Q: Which surface of the target does this nanobody cover?

A: The target is a cytochrome b5 heme-binding domain-containing protein from Smittium. The nanobody lies across a patch of short strands and neighbouring loops that includes the end of the chain shown. All structures and binding effects here are computed, with nothing measured.

Q: The target sequence is: MPVASNKESGNRRLPRFARLKPGHSHLDWIKLTTSNVDLRGVDSIRPYSLEEVSKHNKRSDCWMIINNRIYNVTPYLPFHPGGKGELMRAAGKDGTQLFMEYHSWVNPHSMLKACLVGFLS

The starting nanobody is: EVQLVESGGGLVRAGGSLRLSCAASLRSPYFRIELMGWFRQDPGKEREFVAAIEWSDGRTSYPDSVKGRFTISKDNARNAVYLQMNNLKPEDTAVYYCAVWSIDTVRDMVFFYWGQGTQVTVSS

Numbering runs sequentially along each chain, without an antibody scheme. Each design edits the parent, the best design so far. What does L35E in CDR1 do?

A: The modelled interface deteriorates sharply. Binder Leu35 rests against target Ile45, Arg46 and Phe119, whereas the glutamate design has no reliable placement. Burying a charge in this largely nonpolar spot is probably costly, even beside an arginine.

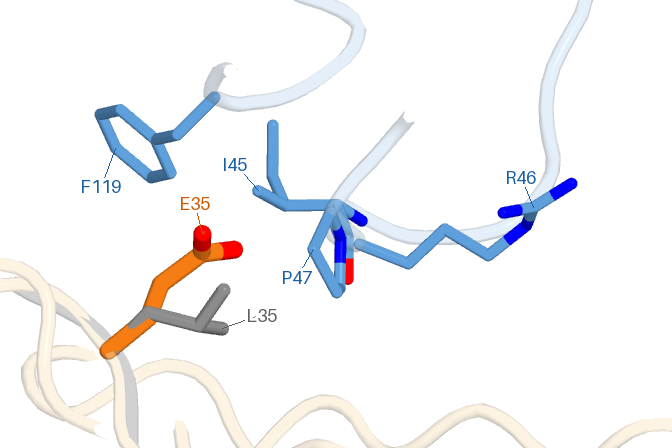
L35E overlaid on the parent's pose, with the old side chain gray, the new one orange, and target Ile45, Arg46, Pro47 and Phe119 blue. Here and below, any dashes link polar atoms that lie close in one sampled model; the discussion ignores those that don't recur across predictions.

Q: What about V110I/F112D in CDR3?

A: It is predicted to bind far more weakly. In the parent, Val110 touches target Arg69 and Phe119 and hydrogen-bonds through its backbone to Asn68, while binder Phe112 meets target Ser121. The edited binder's position is uncertain, so extra bulk at 110 and negative charge at 112 both remain suspects.

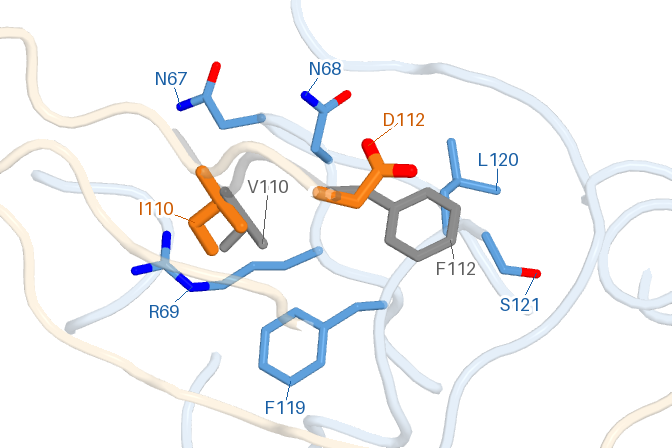
V110I/F112D overlaid on the parent's pose, near target Asn68, Arg69, Phe119 and Ser121.

Q: And E34F/I103Y, in CDR1 and CDR3?

A: This pair is predicted to be deleterious. Binder Glu34 lies against target Phe119, and binder Ile103 only grazes target Arg69. With both aromatic rings, no dependable binding mode emerges; either may be too bulky.

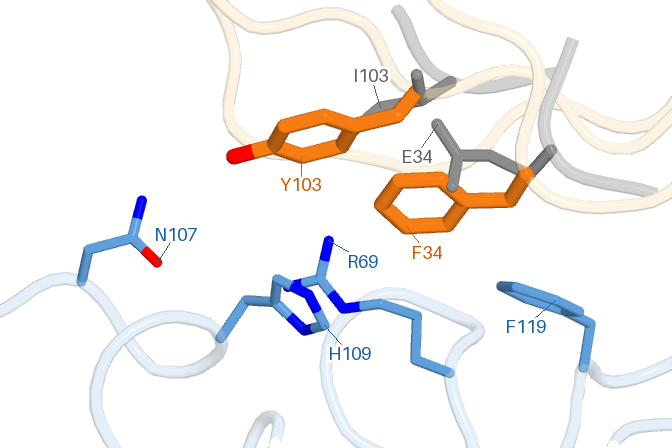
E34F/I103Y with target Arg69, Asn107, His109 and Phe119.

Q: How does E34L/I103N compare with the parent?

A: The modelled interface improves, and this becomes the parent. Binder Leu34 keeps the contact with target Phe119, and binder Asn103 still only brushes target Arg69. Leucine plausibly suits an aromatic neighbour better than a carboxylate does, but the contacts are unchanged and neither edit is isolated.

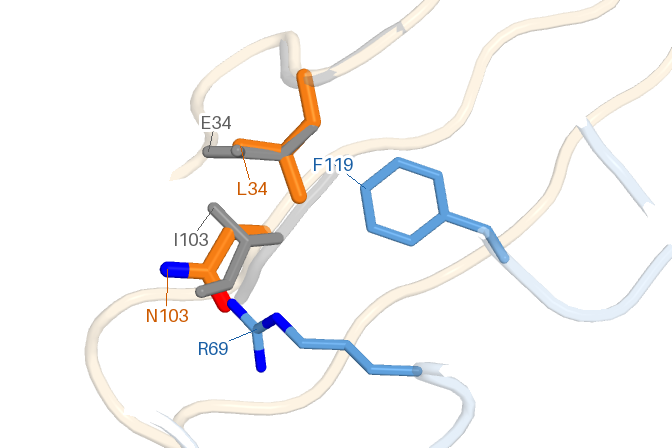
E34L/I103N beside target Arg69 and Phe119.

Q: What happens with W101Y in CDR3?

A: It is far inferior by the score. Binder Trp101 spans target Pro47, Phe119 and Ser121 and hydrogen-bonds to the Leu120 backbone. The tyrosine design cannot be placed with confidence, perhaps because its smaller ring cannot reproduce the indole's coverage and bonding geometry.

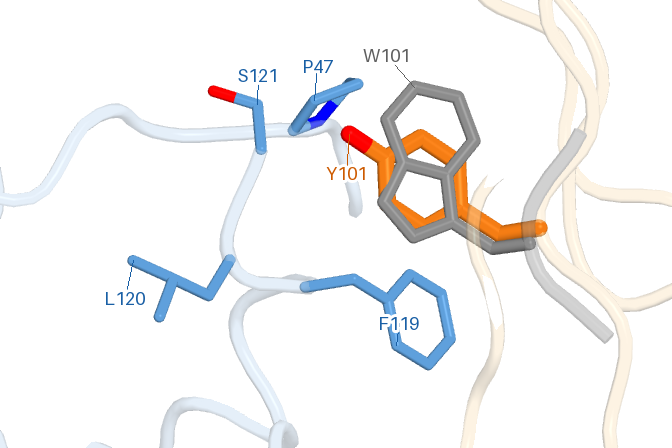
W101Y facing target Pro47, Phe119, Leu120 and Ser121.

Q: What does R59Y/S61R do in CDR2?

A: Much weaker binding is predicted. The parent's Arg59 skims target Asp43 and Ser44, and its Ser61 skims Ser44, Ile45 and Arg46. The edits leave the docking unresolved. An arginine at 61 might crowd or repel target Arg46, though Tyr59 could also be responsible.

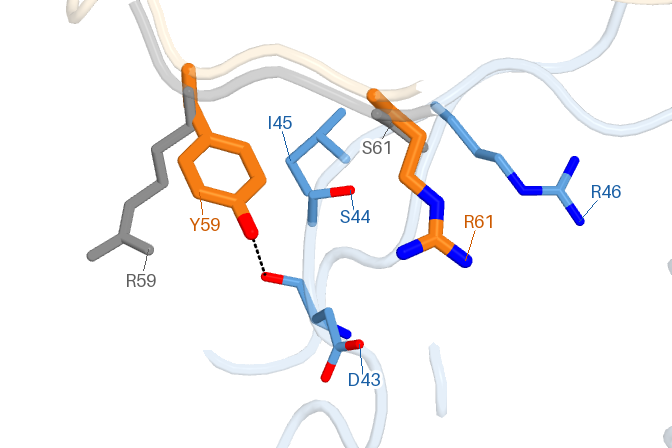
R59Y/S61R alongside target Asp43, Ser44, Ile45 and Arg46.

Q: How does L35W fare?

A: The edit is predicted to be strongly deleterious. Leucine's fit against target Ile45, Arg46 and Phe119 gives way to an uncertain arrangement. Tryptophan is hydrophobic too, so its size or shape is the likelier problem.

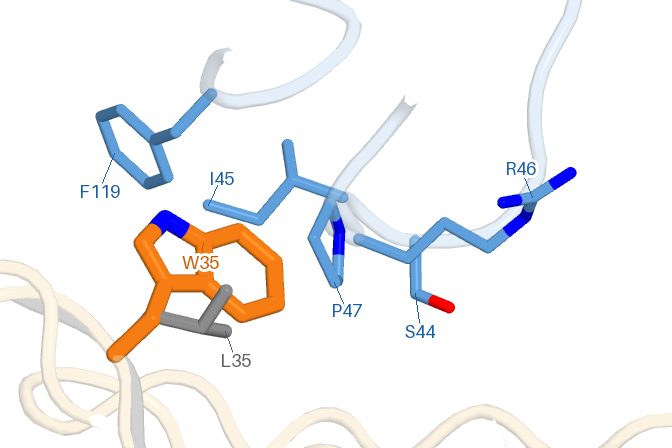
L35W overlaid on the parent's pose, among target Ile45, Arg46, Pro47 and Phe119.

Q: And L35Y?

A: The modelled interface deteriorates greatly, and no trustworthy complex results. A rigid ring with a polar tip seems a poor match for the space leucine fills between target Ile45, Arg46 and Phe119.

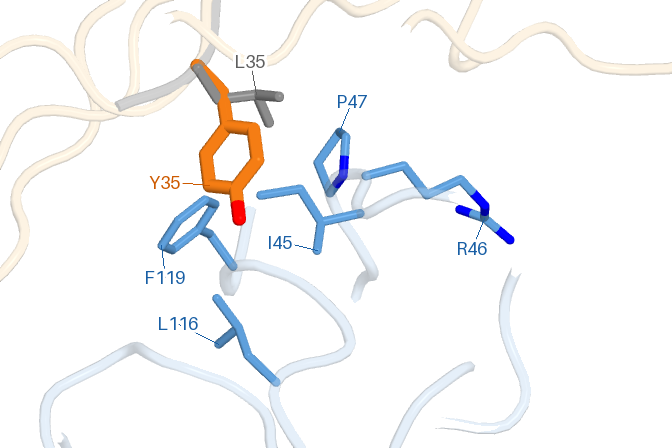
L35Y overlaid on the parent's pose, near target Ile45, Arg46, Leu116 and Phe119.

Q: What about S61N in CDR2?

A: This design is predicted to bind more tightly and becomes the parent. Where serine hardly reaches the target, binder Asn61 hydrogen-bonds to both the backbone and side chain of target Ser44 and leans on Arg46. The longer amide appears to bridge the gap to this polar loop.

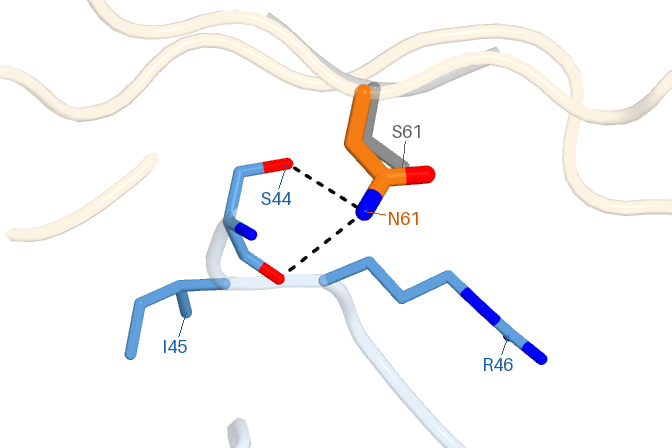
S61N next to target Ser44, Ile45 and Arg46.

Q: What comes of E54I/T60L/W101R/N103D, across CDR2 and CDR3?

A: By the score it is greatly inferior, and its placement is unreliable. In the parent, Glu54 hydrogen-bonds to the target's Ile45 backbone, Thr60's backbone bonds to target Ser44, and Trp101 covers target Pro47 and Phe119; binder Asn103 is peripheral. Losing the tryptophan is a plausible cause given W101Y, but the edits cannot be separated.

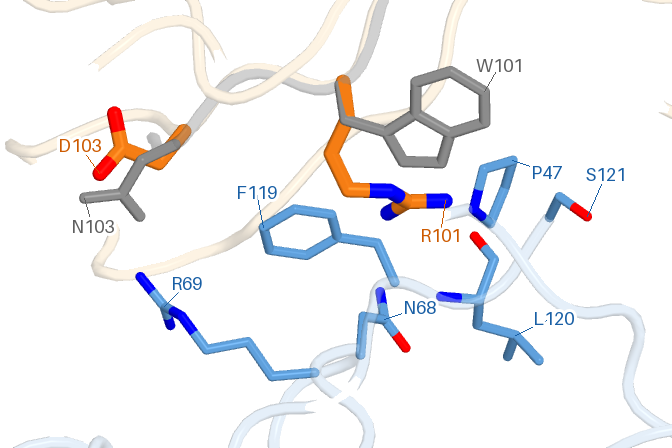
W101R/N103D from this design overlaid on the parent's pose, near target Pro47, Arg69, Phe119 and Leu120.

Q: What does F112R do in CDR3?

A: It is predicted to be beneficial and is carried forward. Binder Arg112 keeps phenylalanine's contact with target Ser121 and adds a hydrogen bond to its backbone, which suggests that a long donor suits this chain end. Elsewhere, binder Leu35 gains contact with target Pro47, and binder Arg59 bonds to the target's Asp43 backbone.

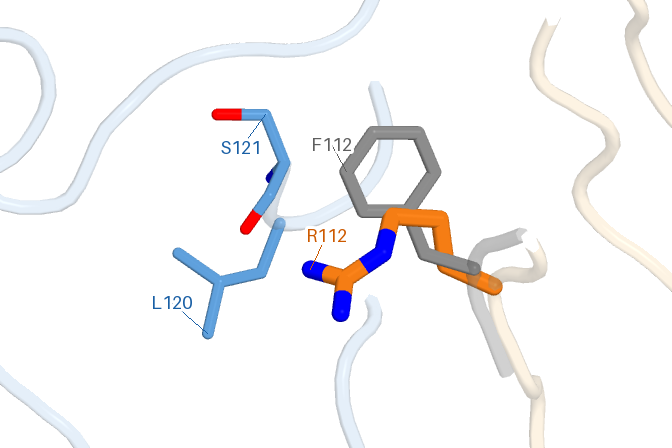
F112R beside target Leu120 and Ser121.

Q: And T60S in CDR2?

A: The edit is predicted to be neutral, so the parent stays. Binder residue 60 bonds to target Ser44 through its backbone either way, and threonine's methyl group seems to matter little.

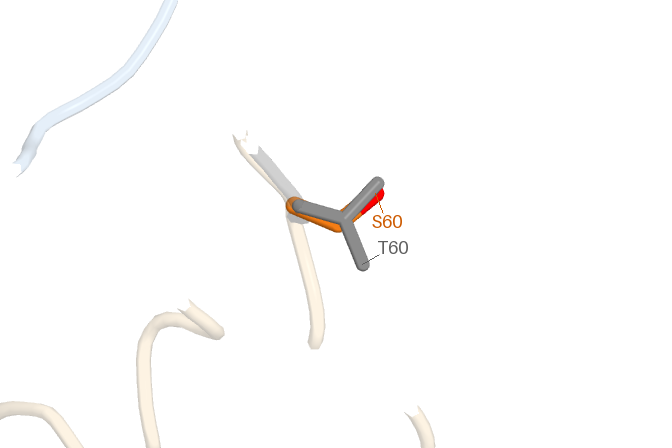
T60S, with no target residue close enough to be drawn.

Q: How about D104N in CDR3?

A: Predicted binding is essentially unchanged, and the edit is not kept. Neither Asp104 nor Asn104 of the binder touches the target consistently. The contact between binder Leu35 and target Pro47 drops out, with no evident cost.

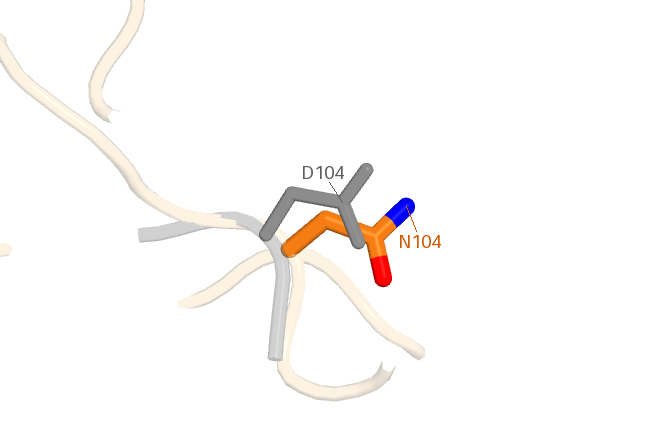
D104N, with no target residue near enough to appear.

Q: What happens with E54D/R59K/D108L/M109E, in CDR2 and CDR3?

A: The design is superior by the score and becomes the parent. Binder Leu108 gives up aspartate's salt bridge to target Arg69 and hydrogen bond to Asn107, instead bonding to Arg69 through its backbone and resting against Asn107. Binder Glu109 touches target Asn67 and hydrogen-bonds to Asn68, where the parent's methionine has no steady contact.

In CDR2, Asp54 still touches target Ile45 but loses the bond to its backbone. Lys59 loses the bond to target Asp43, but also sheds arginine's close approach to the like-charged target Arg40. Binder Ala52 gains contact with target Arg46. The gains apparently outweigh the losses, though no single edit can take the credit.

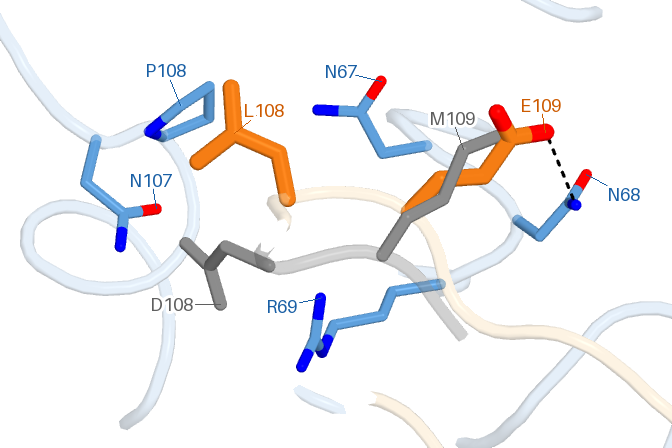
D108L/M109E from this design, with target Asn67, Asn68, Arg69, Asn107 and Pro108.

Q: What about N61Y/E109Q?

A: The modelled interface deteriorates severely. Binder Tyr61 still meets target Arg46 but lacks asparagine's bonds to Ser44, and binder Gln109 only grazes target Asn67 and Asn68. The backbone bonds from binder Thr60 and Leu108 disappear too, as does the Ala52 contact. Both loops seem to loosen, and either edit could be responsible.

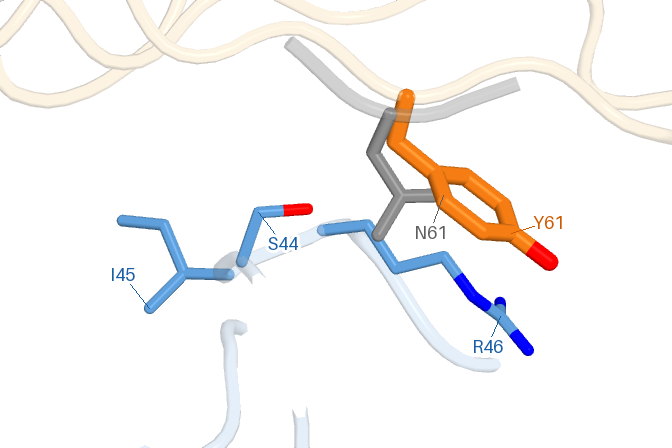
N61Y from this design, beside target Ser44, Ile45 and Arg46.

Q: And L35G in CDR1?

A: It is predicted to bind much more weakly. The parent's Leu35 nestles among target Ile45, Arg46, Pro47 and Phe119; with glycine, no convincing pose is found. Removing the side chain probably leaves a cavity. Together with the glutamate and aromatic designs, this suggests the site needs both nonpolar character and the right size.

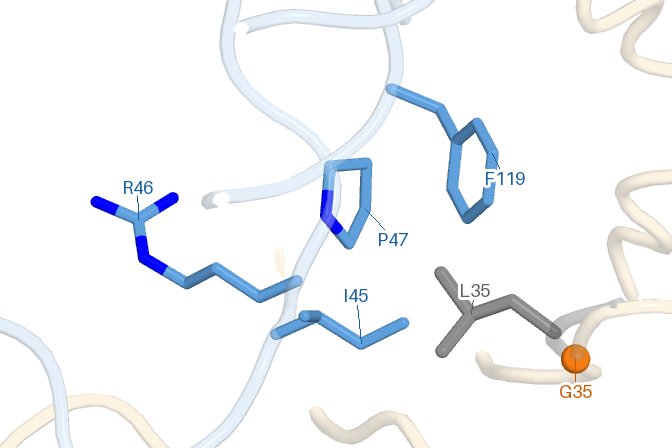
L35G overlaid on the parent's pose, with target Ile45, Arg46, Pro47 and Phe119.

Q: Which design is best overall?

A: The one carrying E34L/E54D/R59K/S61N/I103N/D108L/M109E/F112R. It is predicted to bind far more tightly than the start, with a confidently modelled interface.

Its sequence is: EVQLVESGGGLVRAGGSLRLSCAASLRSPYFRILLMGWFRQDPGKEREFVAAIDWSDGKTNYPDSVKGRFTISKDNARNAVYLQMNNLKPEDTAVYYCAVWSNDTVRLEVFRYWGQGTQVTVSS

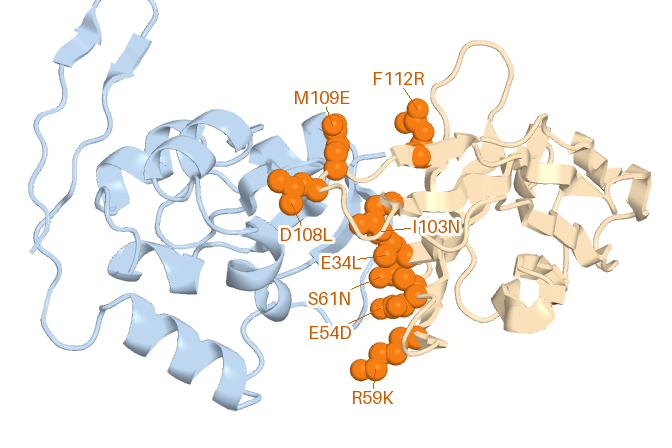
The final complex, with the target pale blue, the binder pale orange, and side chains that differ from the start as orange spheres.

Q: What does this target want from a binder?

A: The predictions favor a fitted nonpolar centre over target Ile45, Pro47 and Phe119, supplied by binder Leu35 and Trp101. Binder Leu34 and Val110 also meet Phe119, and framework Phe39 and Phe49 cover Pro47.

Around that centre they favor hydrogen bonds: a short amide at binder 61 for target Ser44, and arginine at 112 for target Ser121. Binder backbone at 60, 108 and 110 adds further bonds. Leu108 and Glu109 fit the target's Asn67 to Arg69 region, although their support comes only from combined edits. Binder positions 60 and 104 tolerate the conservative swaps tried.

The predictions argue against glutamate, glycine or large aromatics at 35, and against trading Trp101 for tyrosine. Less certainly, because other edits accompany them, they disfavor bulky residues at 61, aromatics at 34 and 103, and aspartate at 112.